The target is the immunity protein Imm1 from Actinopolyspora, or possibly one domain of it.

Target sequence: MTIRAKHFEFEPDSTVTKNLHESTLATGSDVETFLARLLDPNANEAILTHESRPTKQHPLTGRTPPDHSLRIAVAGGYGYAEYTGPGHWCQAVGDPASPEYHTSRSETMRAGNGLSFPTLTRLVTEFLETGELPQLVTWREQADPSVTHPS

Starting minibinder sequence: MSEAERRREARLERMLERLVAILQELESANEHSREFAAELREFMRESRSNAYYSFLADDLQDRHDELINRLAQ

All structures and effects described here come from computation rather than experiment.

The first variant carries p.Asp65Asn in binder helix 3, where the aspartate lies against target Phe8 and forms a salt bridge with target Lys18. The modelled complex appears more stable than that of the starting design. Asn65 touches the same residues but now hydrogen-bonds to the Lys18 backbone. Nearby, binder Gln61 gains a hydrogen bond to the backbone of target Ser104, while binder Asp58 engages target Arg105 more fully and no longer crowds the like-charged target Glu107. The neutral amide may let the helix seat better, and the edit is carried forward.

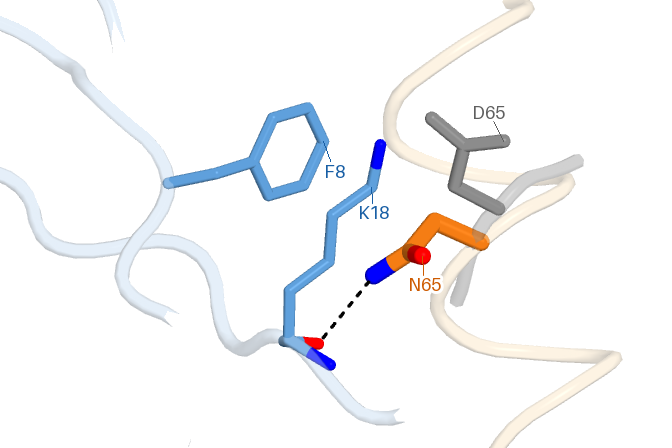
The p.Asp65Asn edit beside target Phe8 and Lys18, with the old side chain gray, the new one orange and target residues blue. These views use one predicted model apiece and draw its polar contacts as dashes; the discussion ignores those that don't recur across predictions.

The next variant combines p.Tyr52Met and p.Arg63Trp in helix 3. Tyr52 rests against target Lys56, His58 and Pro65 and hydrogen-bonds to the backbone of target Gln57 and His58, whereas binder Arg63 makes no consistent contact. Predicted binding is sharply down relative to the best design so far. Met52 keeps Lys56 and Pro65 but loses His58 and the hydrogen bonds, and Trp63 stays off the target. A nonpolar side chain may suit this loop poorly, although the edits are not separated.

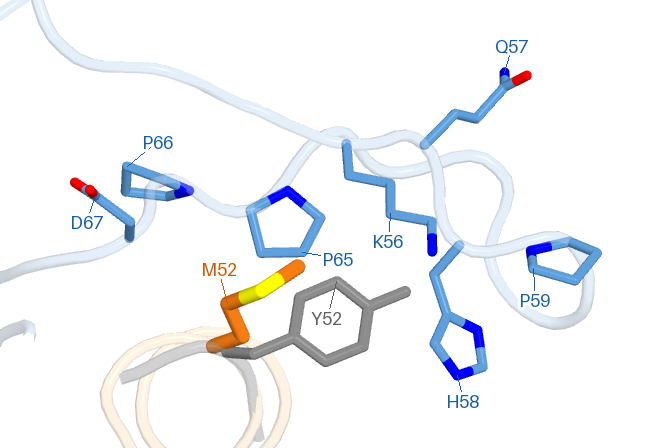
The p.Tyr52Met edit near target Lys56, Gln57, His58 and Pro65.

The edit p.Gln61Glu changes a helix 3 residue that hydrogen-bonds to target Arg105 and the backbone of target Ser104. Swapped into the best design so far, it makes no appreciable difference to predicted binding. Glu61 trades the hydrogen bonds for a salt bridge with Arg105, apparently an even exchange. Gln61 is retained.

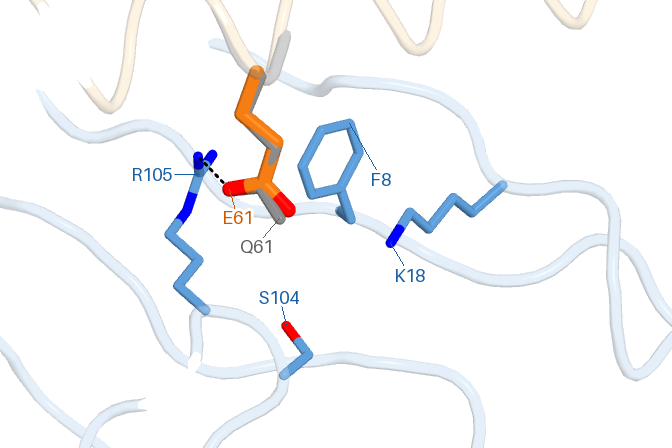
The p.Gln61Glu edit beside target Ser104 and Arg105.

The edit p.Tyr52Phe removes only the hydroxyl from the tyrosine that meets the target loop at Lys56, Gln57 and His58. Predicted binding strength is much lower than for the best design so far. No reliable placement of the binder emerges, so new contacts cannot be described. Since the ring is preserved, the polar tip probably matters.

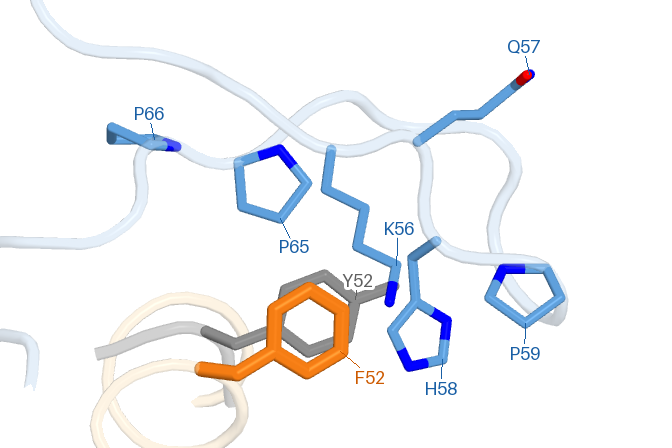
The p.Tyr52Phe edit with target Lys56, Gln57, His58 and Pro65.

Another variant pairs p.Ile22Glu, at a helix 1 position with no lasting target contact, with p.Ser49Gly, in the loop before helix 3, where the serine touches target Trp89. The computed result for binding is a large gain over the best design so far. Glu22 makes no contact, and Gly49 only grazes target Thr84 and Trp89. Binder Arg48 and Ala51 let go of Thr84, while Glu13 and Leu16 in helix 1 now reach target His58, with Glu13 forming a hydrogen bond. A more flexible loop or a repositioned helix 1 could be responsible, but neither edit can be credited alone. Both are carried forward.

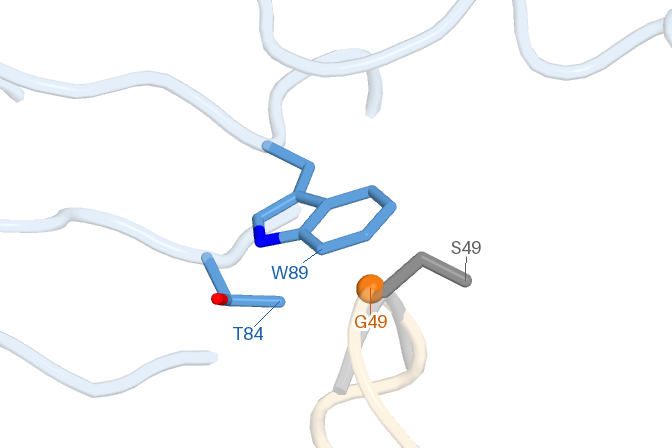
The p.Ser49Gly edit beside target Thr84 and Trp89.

The edits p.Leu16Val and p.Tyr52Phe together change binder residues that both touch target His58. The modelled complex appears far less stable than that of the best design so far. Val16 falls short of the target. Phe52 keeps the ring contacts but cannot hydrogen-bond to the loop backbone, and binder Asn65 also loses its hydrogen bond. The result agrees with that of p.Tyr52Phe alone, though the shorter valine may contribute.

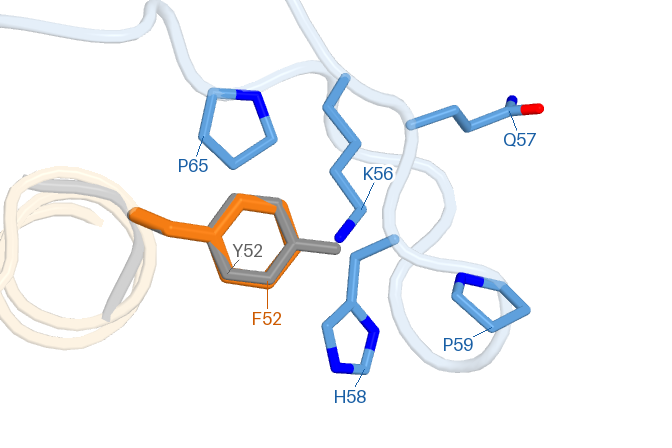
The p.Tyr52Phe edit near target Lys56, Gln57, His58 and Pro65.

The edit p.Tyr52Glu puts an acid in place of the same tyrosine, which touches target Lys56, Gln57, His58 and Pro65. Predicted binding is flat relative to the best design so far. Glu52 touches only Pro65, while binder Leu16 moves to target Leu60 and binder Leu56 gains target Thr61. Neither the ring nor its hydrogen bonds are therefore indispensable. This site may simply prefer a polar end group, although the contacts do not explain the tolerance well. Tyr52 stays.

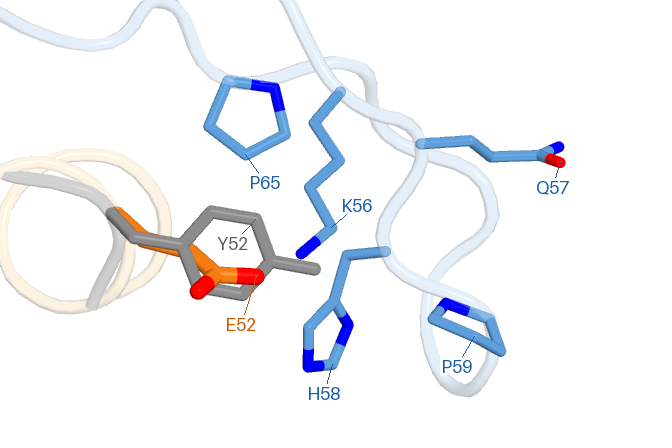
The p.Tyr52Glu edit with target Lys56, His58 and Pro65.

The next variant carries p.Arg48Phe and p.Leu56Phe. Loop residue Arg48 lies against target Trp89 and Glu107 and hydrogen-bonds to the backbone of target Ser106, while Leu56 in helix 3 sits among target His58, Arg63 and Pro65. Swapped into the best design so far, the pair severely impairs predicted binding. The binder finds no dependable position on the target. Lost polar interactions at 48 or crowding at 56 could each account for this.

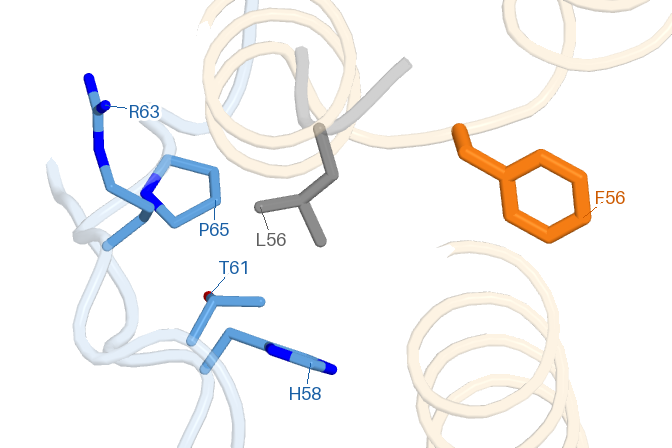
The p.Leu56Phe edit, laid onto the earlier design's pose, among target His58, Thr61, Arg63 and Pro65.

The edit p.Arg8Asn, at a helix 1 position that does not engage the target, accompanies p.Phe55Val, whose ring covers target Arg63, Pro65 and Pro66. Predicted binding strength is level with that of the best design so far. Asn8 makes no contact, and Val55 retains only Pro65, while binder Asp59 gains a salt bridge with target Lys6. A smaller hydrophobic group seems adequate, perhaps helped by that bridge. Neither edit is kept.

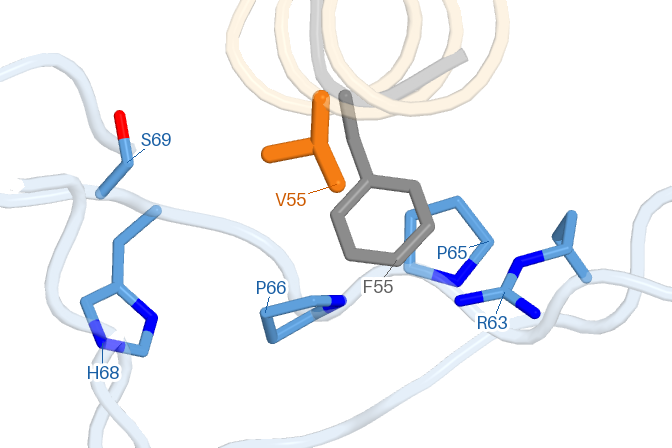
The p.Phe55Val edit near target Arg63, Pro65 and Pro66.

The edits p.Glu5Phe and p.Gly49Ile replace a helix 1 glutamate without target contacts and the glycine that skims target Thr84 and Trp89. The computed result for binding is parity with the best design so far. Phe5 reaches target Thr148, His149 and Pro150, and Ile49 meets target Trp89, Val147 and Thr148. These contacts mostly involve the target's C-terminal tail, which may be too mobile to offer much. The edits are not adopted.

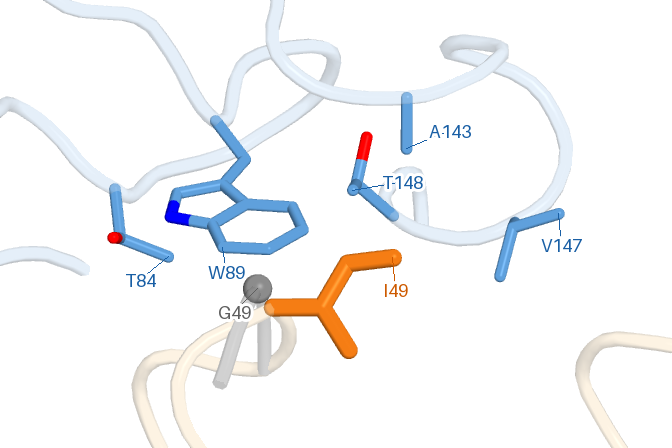
The p.Gly49Ile edit among target Thr84, Trp89, Val147 and Thr148.

The edit p.Glu5Asn changes that non-contacting glutamate on its own. The modelled complex appears much less stable than that of the best design so far. Asn5 also stays off the target, yet binder Tyr52 loses its hydrogen bonds to the loop backbone, and binder Arg63 approaches the like-charged target Arg63. The effect looks indirect, and nothing at position 5 itself explains it.

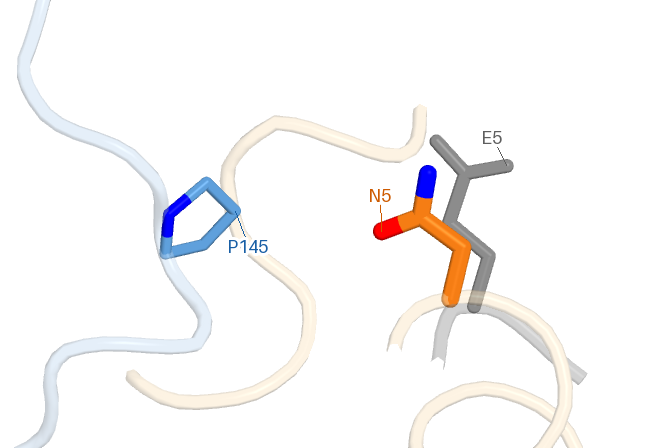
The p.Glu5Asn edit with target Pro145.

A further variant combines p.Phe55His, at the ring over target Arg63, Pro65 and Pro66, with p.Asp59Asn, at the helix 3 aspartate that forms a salt bridge with target Arg63. Predicted binding is steeply down relative to the best design so far. His55 keeps the prolines and hydrogen-bonds to the backbone of target His68, but Asn59 only brushes target Lys6 and Arg63. Losing the acid near these basic residues is a plausible cause, as is placing a polar ring against prolines.

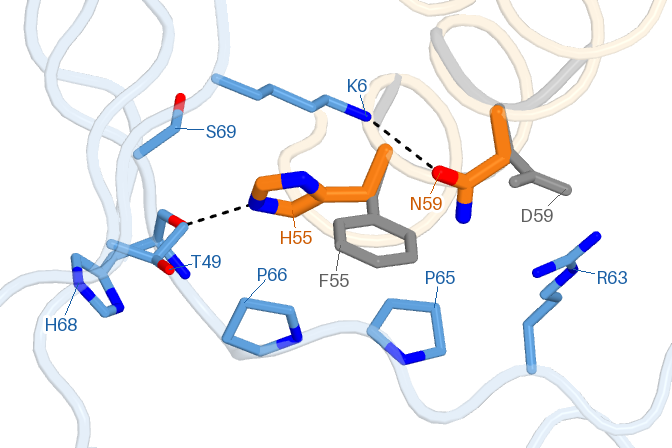
The p.Phe55His and p.Asp59Asn edits near target Lys6, Arg63, Pro65, Pro66 and His68.

The edit p.Glu5His, again at the non-contacting glutamate, is paired with p.Ala51Leu, where the helix 3 alanine fits against target Asp67 and His68. Swapped into the best design so far, they greatly weaken predicted binding. His5 makes no contact. Leu51 keeps Asp67 but exchanges His68 for target Thr84 and Gly85, and binder Arg48 and Tyr52 each lose some packing. Leucine may be too bulky here, though position 5 can also be sensitive.

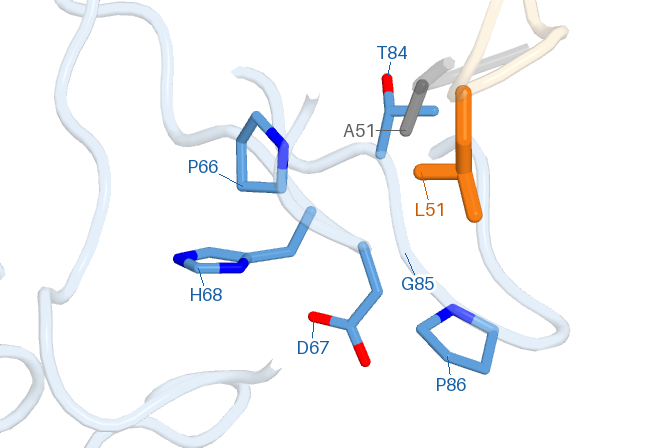
The p.Ala51Leu edit among target Asp67, His68, Thr84 and Gly85.

The edits p.Met44Gln, in helix 2, and p.Gln61Glu both replace residues that lie against target Arg105. Predicted binding strength matches that of the best design so far. Gln44 makes only glancing contact, while Glu61 again exchanges its hydrogen bonds for a salt bridge with Arg105. As p.Gln61Glu alone is neutral, the methionine probably contributes little. Neither edit is carried forward.

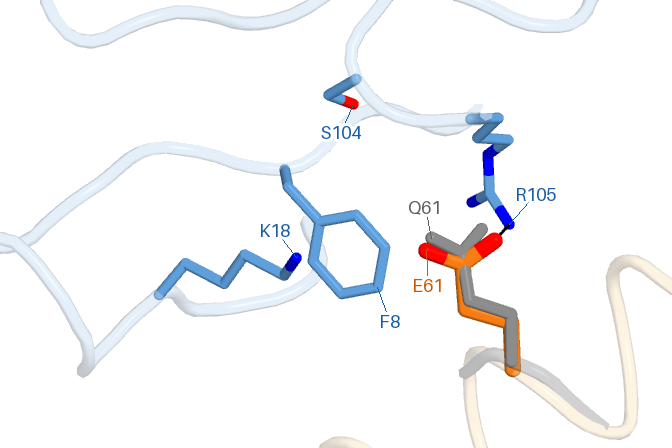
The p.Gln61Glu edit near target Ser104 and Arg105.

The edit p.Glu13Asp shortens the helix 1 residue that touches and hydrogen-bonds to target His58. The computed result for binding is a tie with the best design so far. Asp13 no longer holds the histidine, which suggests that this contact is dispensable and does not by itself explain the earlier gain. Glu13 remains.

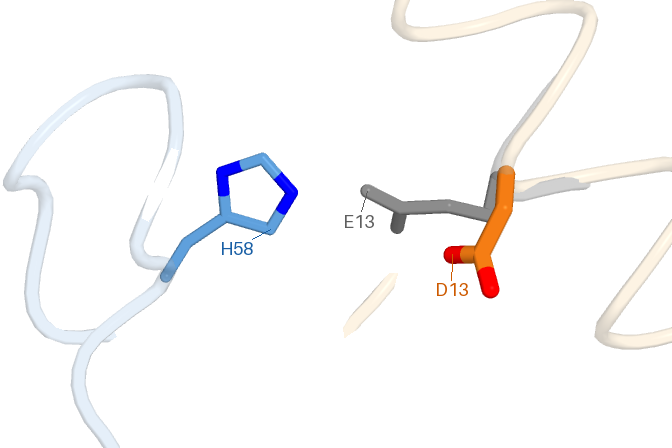
The p.Glu13Asp edit with target His58.

The edit p.Asp58Val replaces a helix 3 aspartate that touches target Ile47 and forms salt bridges with target Arg71 and Arg105. The modelled complex appears as stable as that of the best design so far. Val58 touches only Ile47, and binder Asn65 gains a hydrogen bond to target Lys18. Hydrophobic contact, with no charge to strip of water, may offset the lost bridges. Asp58 is retained.

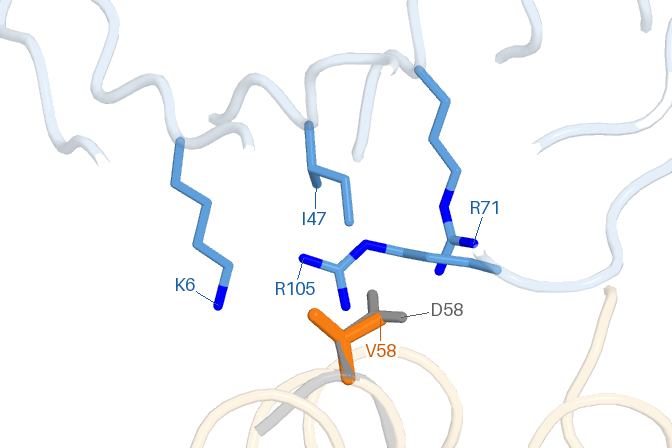
The p.Asp58Val edit among target Ile47, Arg71 and Arg105.

Another variant carries p.Glu5Leu, at the glutamate that stays off the target, and p.Gly49Gln, at the glycine beside target Thr84 and Trp89. Predicted binding is far down relative to the best design so far. Leu5 makes no contact, and Gln49 rests against Trp89. Binder Arg48 and Ala51 return to Thr84 while helix 1 releases target His58, resembling the arrangement with Ser49. The binder may slip back toward its earlier seating, but either edit could be responsible.

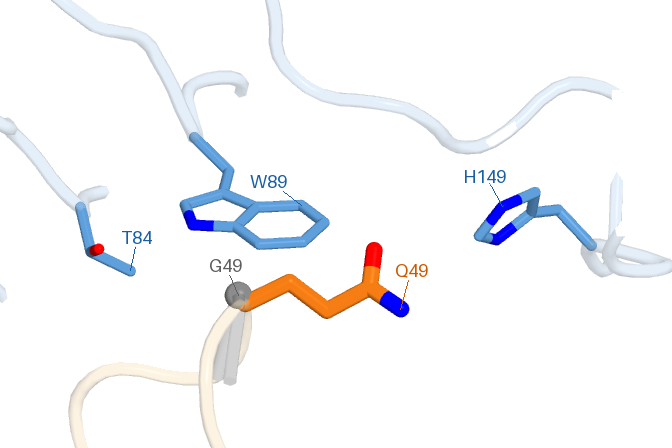
The p.Gly49Gln edit near target Thr84, Trp89 and His149.

The edit p.Arg8Asn, away from the interface, now accompanies p.Asp58Glu, which lengthens the acid bridging target Arg71 and Arg105. Swapped into the best design so far, the pair strongly impairs predicted binding. Asn8 again makes no contact. Glu58 keeps the Arg71 bridge, loses the one to Arg105 and approaches target Glu107. Valine is tolerated here without any bridge, and Asn8 appears in a neutral variant, so repulsion from Glu107 is the likelier cause.

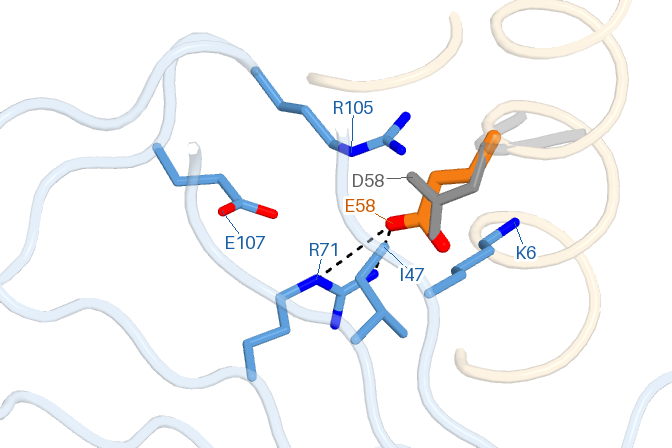
The p.Asp58Glu edit among target Ile47, Arg71, Arg105 and Glu107.

The edit p.Gly49Ile, beside target Thr84 and Trp89, is combined with p.Asn69Gln, where the helix 3 asparagine hydrogen-bonds to the backbone of target Lys18. Predicted binding strength is far lower than for the best design so far. The binder shifts, Gln69 loses the target, Ile49 only grazes Thr84, and binder Tyr52 loses its hydrogen bonds to the loop. The longer amide may miss the Lys18 backbone, although Ile49, tolerated earlier alongside Phe5, could share the responsibility.

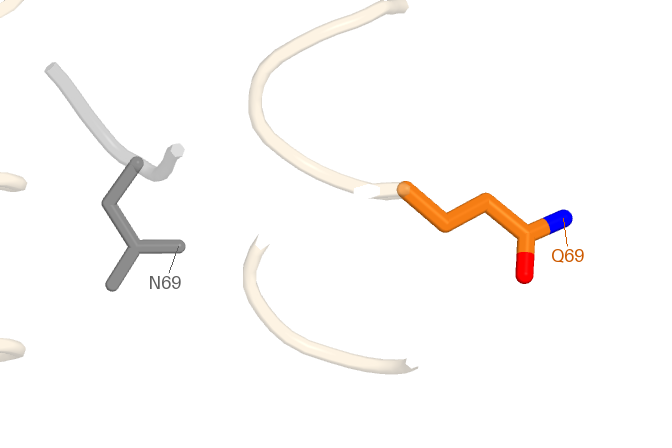
The p.Asn69Gln edit, with the old binder laid onto the new pose and no target residue close enough to draw.

The best design overall carries p.Ile22Glu, p.Ser49Gly and p.Asp65Asn. It is predicted to bind far better than the starting design, and its interface is modelled with confidence.

Final sequence: MSEAERRREARLERMLERLVAELQELESANEHSREFAAELREFMRESRGNAYYSFLADDLQDRHNELINRLAQ

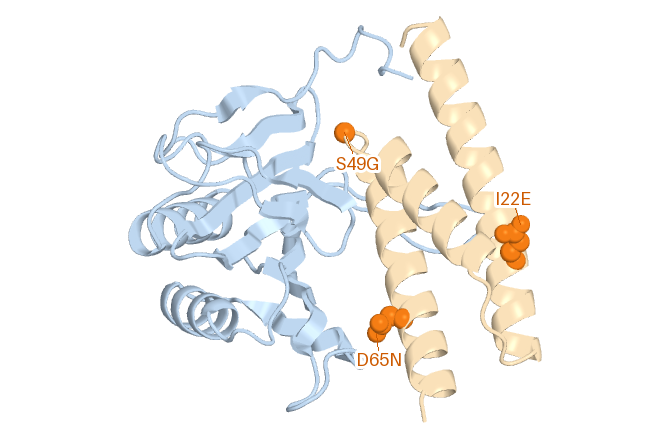
The whole final complex, with the target pale blue, the binder pale orange and side chains that differ from the start as orange spheres.

The predictions favor a binder whose helix 3 carries most of the interface. Against the target loop from Lys56 to His68, they favor a polar-tipped residue at 52 (tyrosine or glutamate), a hydrophobic one at 55, and the original Ala51 and Leu56. Facing the target's basic Lys6, Arg63, Arg71 and Arg105, the best design uses Asp58, Asp59 and Asp62, although valine serves at 58 and either glutamine or glutamate at 61. Asn65 and Asn69 supply short amides for the backbone of target Lys18. Arg48 beside target Trp89 and the jointly introduced Glu22 and Gly49 are worth preserving.

The predictions most directly disfavor phenylalanine at 52 and asparagine at 5. Evidence from paired edits also cautions against methionine at 52, extra bulk at 51 or 56, replacing Arg48 or Asp59, a longer acid at 58 near target Glu107, and a longer amide at 69. Added contacts with the target's tail bring no predicted gain.